The target was a Roadblock/LAMTOR2 domain-containing protein from Parabasalia, possibly a single domain of it, with the sequence: MEENFQESLRSLERQAFVRYSTVVDKNGYSISSSGEATKATAAYVREVHNCAREIFPTEDSIKIVIEGTKNAVTIGEQNDFLVGIQVIKELY

The starting design was a 70-residue minibinder: MILSIRIVIYAKKKPKLSKKALDKVLEKLVKAVKALFKDLEIKKKVEVEYSVEDDEGIYILTMYLKYEKK

Predicted structure:
Amino acid sequence: MEENFQESLRSLERQAFVRYSTVVDKNGYSISSSGEATKATAAYVREVHNCAREIFPTEDSIKIVIEGTKNAVTIGEQNDFLVGIQVIKELY
Amino acid sequence: MILSIRIVIYAKKKPKLSKKALDKVLEKLVKAVKALFKDLEIKKKVEVEYSVEDDEGIYILTMYLKYEKK
């Protein structure tokens, strides 16, 4: 459900700091980025999505949230591109 | 101390992989996620747990990578 993904995004927004954003093509190259994203960041964003695509090969839009203790990464699709965003979580 | 990374994948269609194929794909997924979180320097083997849930027509694959921090 889109609402579950949107609720995850709202939770991350309360954490106040975006480390990077990146728009990634199907070959793993960044076509737009801001913040601390590197070429390696874009490649790994695409690889995570490729793995998810192998699990859900016919899905129209795959949404991924990766949450650690201090930061989180969200990956979504826009047209034929991926959008990856990493946020830093507040410790308290 | 045991730490975890939670990976959630949202999809509208049921996954169609065998368990063997799924385990293989999840192994690749773990490597990519560790690279995205490289500043955590997860060097030891991680314990992986996953589940797939159906919540009102949305399939949610939730995967936990459990590791020990030095």
């Amino acid at each position: 459900m889109e609402e579950n993904f949107q609720e995850s995004l709202r939770s991350l927004e309360r954490q106040a700091f975006v480390r990077y954003s990146t728009v990634v093509d199907k070959n793993g190259y960044s076509i737009s980025s801001s913040g601390e994203a590197t070429k390696a960041t874009a490649a790994y964003v695409r690889e995570v999505h490729n793995c998810a695509r192998e699990i859900f090969p016919t899905e129209d839009s795959i949404k991924i949230v990766i949450e650690g203790t201090k930061n989180a990464v969200t990956i979504g699709e826009q047209n034929d591109f991926l959008v990856g965003i990493q946020v830093i979580k507040e410790l308290y | 101390m045991i730490l975890s990374i939670r990976i959630v994948i949202y999809a509208k269609k049921k996954p169609k992989l065998s368990k063997k194929a799924l385990d293989k794909v999840l192994e690749k997924l773990v490597k990519a996620v560790k690279a995205l979180f490289k500043d955590l320097e997860i060097k030891k083997k991680v314990e992986v747990e996953y589940s797939v849930e159906d919540d009102e027509g949305i399939y949610i694959l939730t995967m936990y990578l459990k590791y020990e921090k030095k």

The site comprised a target strand (I62 to E67), a helical face (Y44 to I55) and the loop between them (F56 to S61). The binder paired its first strand with the target strand and laid its first helix along the helical face. All structures were modeled, and the effects on binding are computed estimates that have not been tested experimentally.

## Candidate 1: L17F+L36F

Binder L17, in the loop before the first helix, rested against target I55, and L36, in that helix, against target Y44. Replacing both with phenylalanine was predicted to be deleterious. F17 still met I55, while F36 also reached target V45, V48, I66 and V73. The rings may have been too bulky despite the broader contact, although neither was tested alone. The starting design remained the parent sequence.

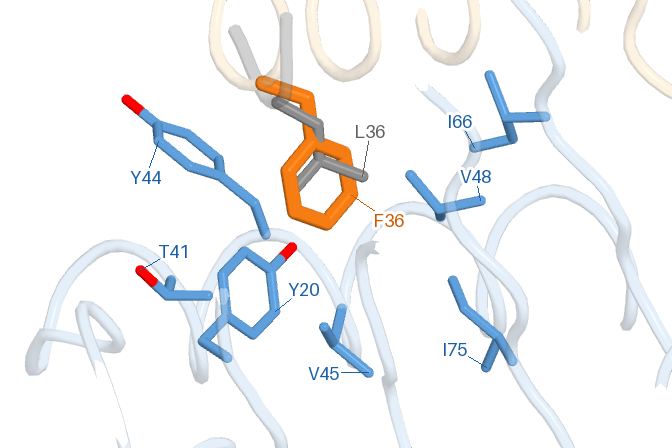
L36F near target Y44, V45, V48 and I66, with the old side chain gray, the new one orange and target residues blue. Each close-up shows one of several predicted models, with close polar atoms joined by dashes; the text goes by what most predictions agree on, which may be fewer bonds.

## Candidate 2: E56D

Binder E56 lay in a loop and had no persistent target contact. Shortening it to aspartate was predicted to be neutral, and the mutation was not kept. D56 was equally disengaged and carried the same charge, which probably explains the tolerance.

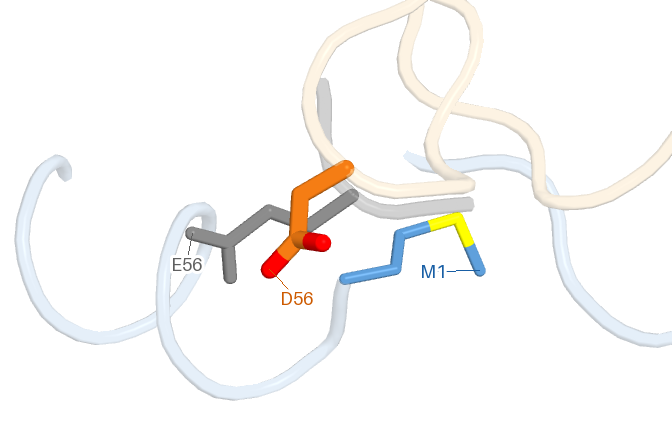
E56D, shown with target M1.

## Candidate 3: K16R+K28R

Binder loop residue K16 grazed target I55, and helical K28 formed a salt bridge with target E54. With arginine at both positions, predicted affinity held level and the parent sequence stayed. R16 made a backbone hydrogen bond with I55, while R28 bridged target E47 and E54 and lay against C51. Lysine apparently already supplied the charge suited to this acidic edge.

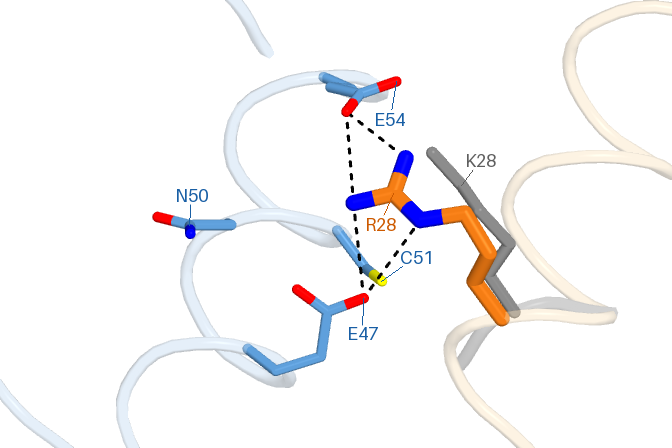
K28R with target E47, N50, C51 and E54.

## Candidate 4: K12E

Binder K12, just past the first strand, hydrogen-bonded to target E59 through its backbone. Reversing its charge made no appreciable difference in the prediction, and the change was dropped. E12 kept the bond and touched target M1, but sat close to the like charge of E59. A backbone bond can survive a side-chain swap, which may account for the indifference.

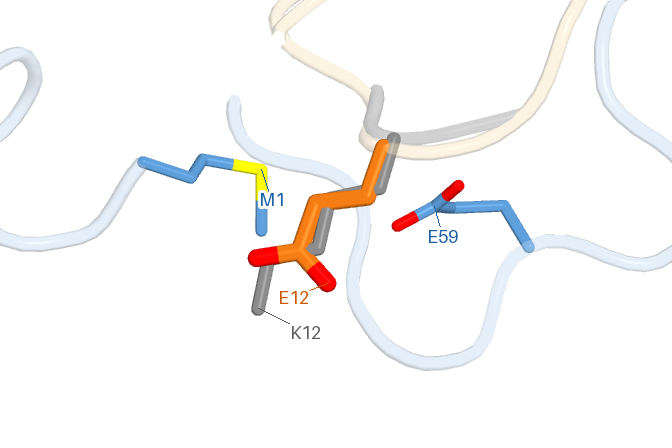
K12E with target M1 and E59.

## Candidate 5: I9D+E56D

Binder I9 projected from the first strand onto target A52, F56 and I64, while binder E56 had no lasting partner. Predicted affinity fell, and the pair was discarded. D9 retained only F56, and the strand pairing shifted, with binder R6 bonding to target V65 instead of E67. Because E56D alone was neutral, I9D was the likely cause: a carboxylate is costly to bury among hydrophobic side chains.

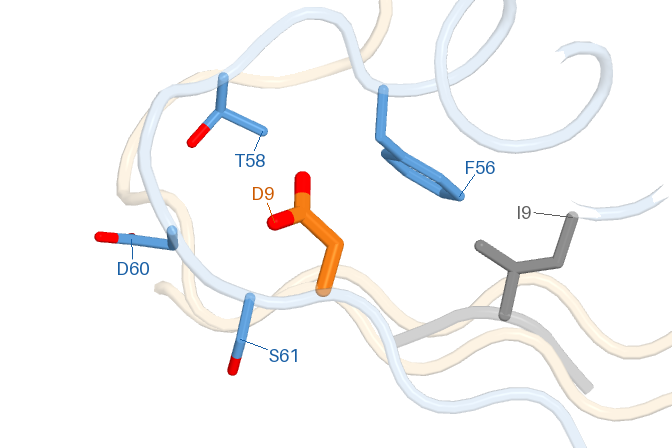
I9D with target F56, T58, D60 and S61, the old binder superimposed on the new pose.

## Candidate 6: V8T+L29I

Binder V8 paired through its backbone with target V65, and helical L29 contacted target V48 and C51. The candidate tied with the parent sequence in the prediction and did not replace it. T8 preserved the pairing, as expected of another β-branched residue suited to strands. I29 kept C51 but lost V48, apparently at little net cost.

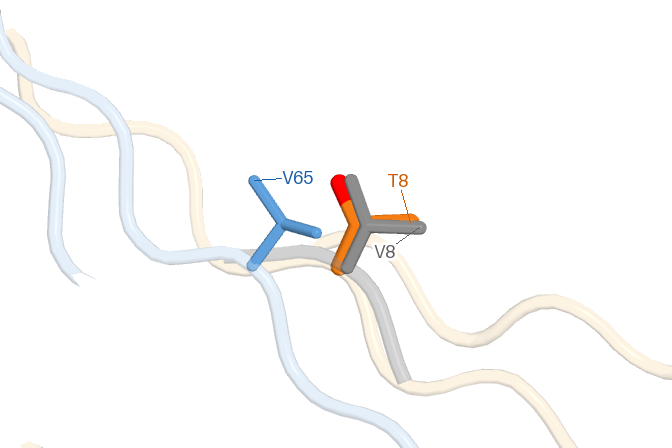
V8T with target V65.

## Candidate 7: I7Q+A32L

Binder I7, in the first strand, lay against target I66, and A32, in the helix, against target E47 and V48. These mutations were predicted to destabilize the complex and were not adopted. Q7 added contact with target I64, and L32 with target Y44. An amide among nonpolar residues or crowding between the helices could each have been responsible.

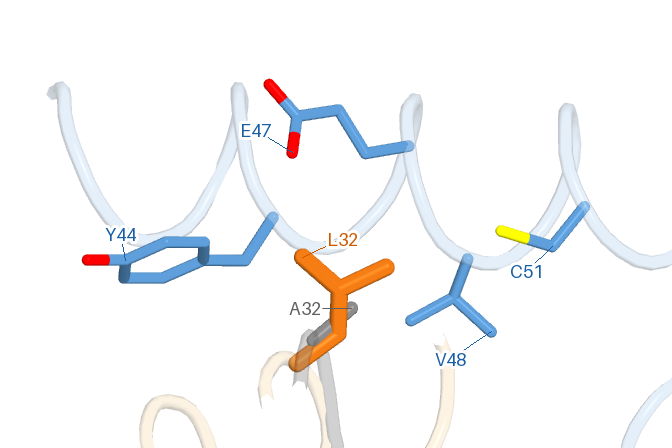
A32L with target Y44, E47, V48 and C51.

## Candidate 8: L29I+A35G

Binder L29 touched target V48 and C51, and A35, farther along the helix, touched target Y44. The predicted effect was neutral, leaving the parent sequence in place. I29 again gave up V48, and G35 only brushed Y44, suggesting that neither contact was essential.

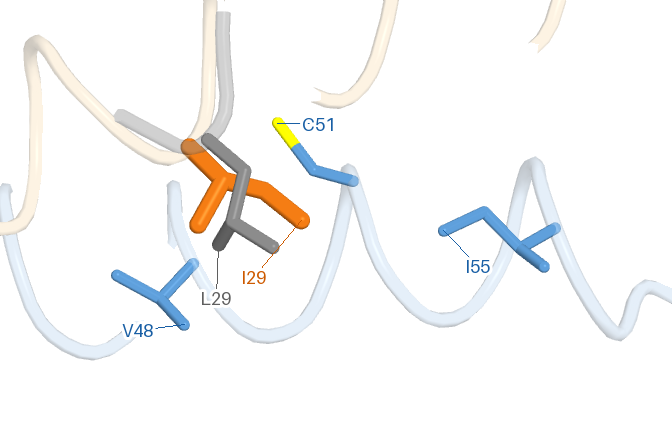
L29I with target V48, C51 and I55.

## Candidate 9: V25H+L61V

Binder V25, in the helix, nestled against target C51, E54 and I55, and L61, in the third strand, also met I55. This candidate came out behind in the prediction and was set aside. H25 hydrogen-bonded to E54 but lost C51, and V61 contacted target F56 in place of I55. Binder I9 also lost target A52. The new polar bond probably could not offset the disturbed hydrophobic packing.

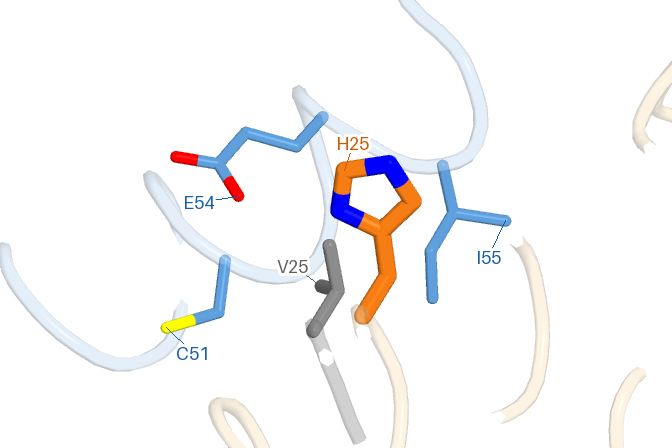
V25H with target C51, E54 and I55.

## Candidate 10: L3A

Binder L3, early in the first strand, made only glancing contact with target T69. Truncation to alanine left predicted affinity essentially unchanged and was not retained. A3 had no consistent partner, so the leucine had probably contributed little.

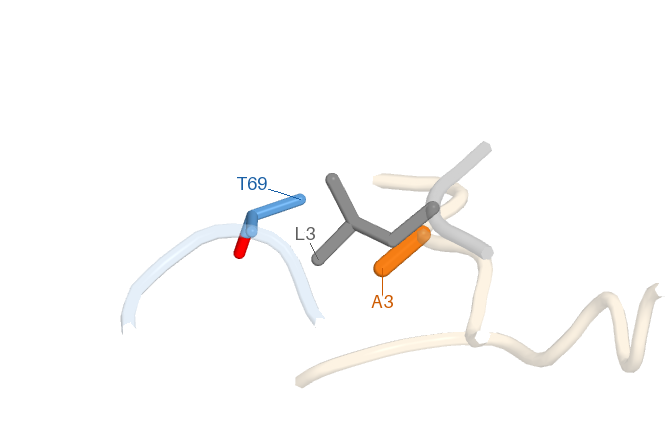
L3A with target T69.

## Candidate 11: L3I+S4G

Binder L3 skimmed target T69, and its neighbor S4 lay loosely beside target E67, G68 and T69. Together the mutations were predicted to be neutral, and the parent sequence was kept. I3 disengaged, while G4 stayed marginally in touch with E67 and G68. This end of the strand again appeared peripheral.

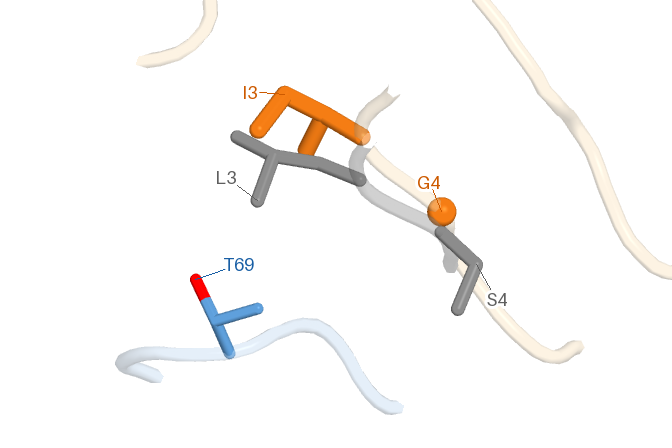
L3I+S4G with target T69.

## Candidate 12: A21R

Binder A21, in the first helix, had no regular contact with the target. Arginine there was predicted to be beneficial, and the candidate became the parent sequence. R21 hydrogen-bonded to the backbone of target E54, while binder K16 gained a backbone bond with target I55 and contact with P57. The long, positive side chain plausibly reached an acidic rim that alanine could not.

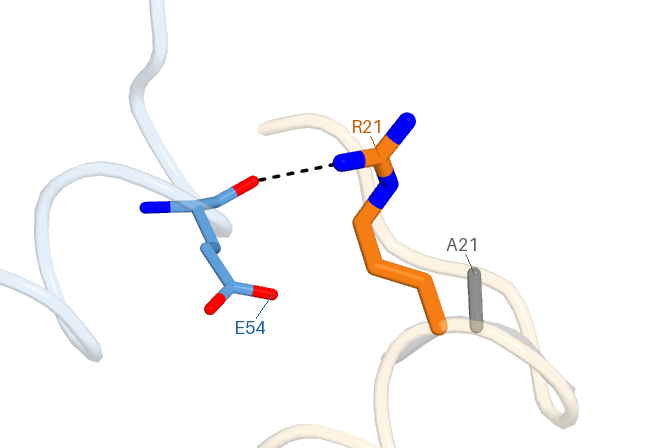
A21R with target E54.

## Candidate 13: A35G

In the new parent sequence, binder A35 still leaned on target Y44. Removing its methyl group neither stabilized nor destabilized the modeled complex appreciably, and the mutation was not carried forward from this candidate. G35 scarcely reached Y44, consistent with that contact being dispensable.

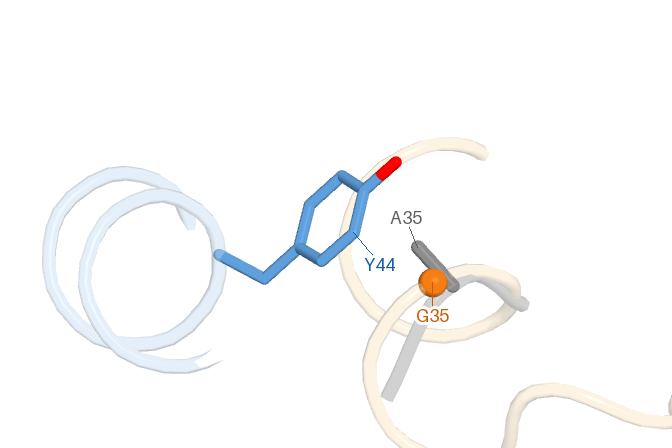
A35G with target Y44.

## Candidate 14: I5S+I7L

In the binder's first strand, I5 lightly touched target I66 and E67, and I7 sat against I66. The prediction placed this pair behind the parent sequence, which was retained. S5 lost I66, L7 added target I64, and the bonds from binder K16 and R21 to the target backbone disappeared. Removing β-branched residues may have weakened the strand, although the two mutations were not separated.

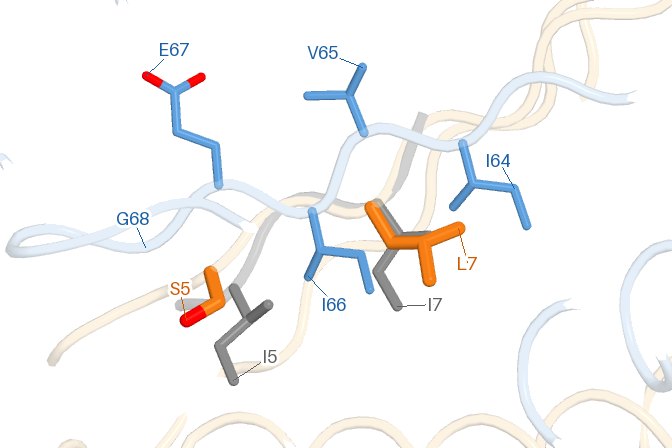
I5S+I7L with the target segment from I64 to G68.

## Candidate 15: I7T+A35G

Binder I7 contacted target I66, and binder A35 contacted target Y44. Predicted affinity rose, and both mutations entered the parent sequence. T7 kept I66, and G35 largely withdrew from Y44. Binder L17 gained contact with target E54 and binder A32 with target V48, while R21 lost its hydrogen bond.

Since A35G alone was neutral on the same parent sequence, I7T probably made the difference, by itself or with the glycine. Threonine is small and β-branched, unlike the glutamine and leucine tried earlier, and may have fitted more closely, but the contacts did not clearly explain the gain.

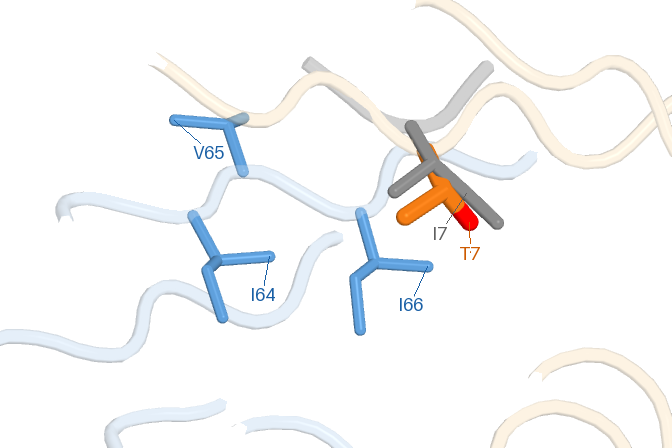
I7T with target I64, V65 and I66.

## Candidate 16: A11L+L36M

Binder A11, at the end of the first strand, lay against target F56 and E59, and binder L36 against target Y44. The pair was predicted to be strongly deleterious and was rejected. L11 kept the same partners, but binder K13 lost its packing against target T58, and K16 its bond with target I55. M36 spread to target V45, V48, I66 and V73, as F36 had. Either mutation may have overfilled a tight space.

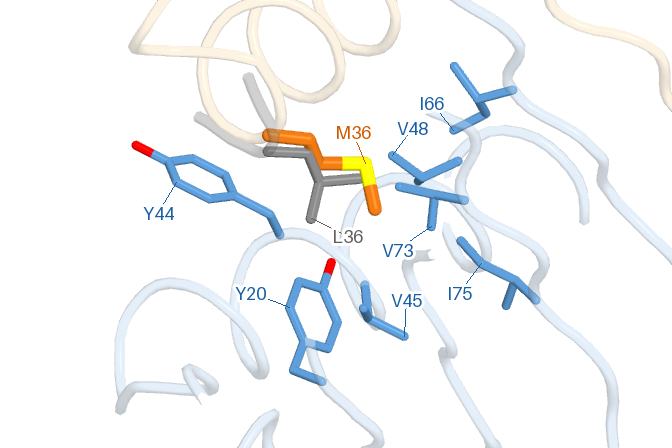
L36M with target Y44, V45, V48, I66 and V73.

## Candidate 17: I5A+L17H

Binder I5 lay at the fringe of target I66, E67 and G68, while L17 covered target E54 and I55. Predicted affinity fell sharply, so the parent sequence stood. A5 lost I66, and H17 kept its partners while adding a hydrogen bond to the E54 backbone. A polar ring beside I55 or the loss of a strand-favoring isoleucine might have been costly, but the contacts hardly accounted for so large a drop.

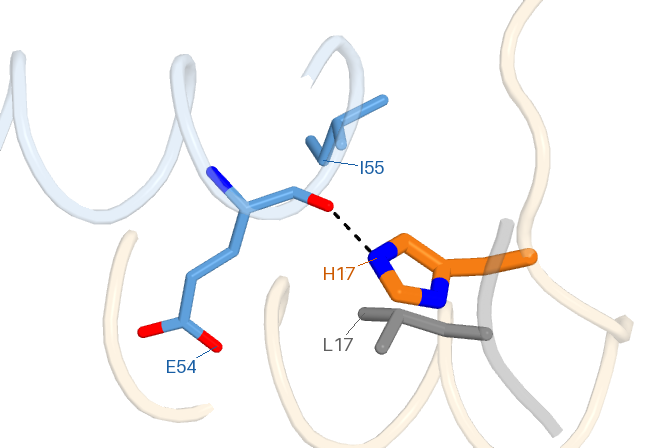
L17H with target E54 and I55.

## Candidate 18: V8T+K12N

Binder V8 and K12 used their backbones to hydrogen-bond with target V65 and E59, respectively. This candidate came out ahead in the prediction and became the parent sequence. T8 maintained the strand pairing, while N12 traded E59 for hydrogen bonds to target T58 and D60. Binder K13 lost its own bonds to that loop. A short amide may suit this polar turn, and V8T had been neutral alongside L29I, but neither mutation was isolated.

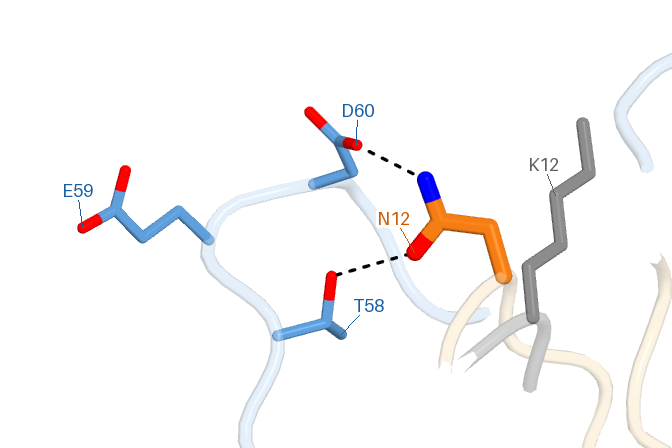
K12N with target T58, E59 and D60.

## Final design and target preferences

The best design overall carried I7T+V8T+K12N+A21R+A35G and came out far ahead of the start in the prediction, with a confidently modeled interface. Its sequence was: MILSIRTTIYANKKPKLSKKRLDKVLEKLVKAVKGLFKDLEIKKKVEVEYSVEDDEGIYILTMYLKYEKK

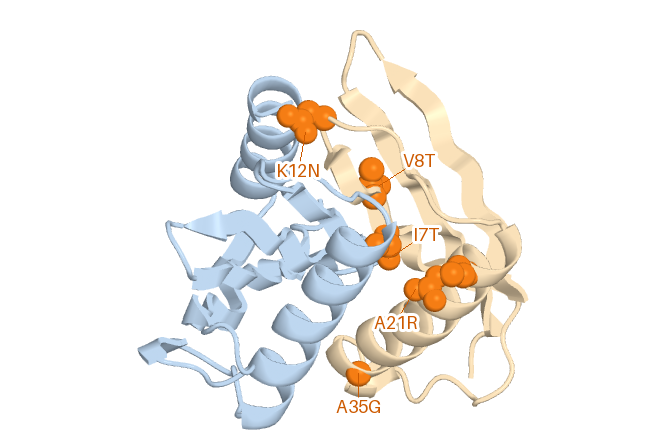
The final complex, with the target pale blue, the binder pale orange and the side chains that differ from the start as orange spheres.

The predictions favored a binder strand paired through R6, T8 and Y10 with target E67, V65 and K63, next to a closely fitted hydrophobic core. Binder I9 covered target A52, F56 and I64. Binder L17, L22, V25 and L61 surrounded target I55, while L29, A32, V33, L36 and F37 lined the surface formed by target Y44, V48, C51 and I66.

At the rim, the predictions favored arginine at binder position 21 and retained a positive residue at 28, both near target E54. The best design also placed a compact threonine at 7 and an asparagine at 12, beside target T58 and D60. Binder positions 3, 4, 35 and 56 tolerated the changes tried.

The clearest thing to avoid was a charge at binder position 9. Larger residues at 11 and 32, rings at 17 and 25, phenylalanine or methionine at 36, and smaller residues at 5 and 61 also accompanied lower predicted affinity, though always with a second mutation. Overall, the predictions favored preserving the fit of the core and adding polar contacts at its edge.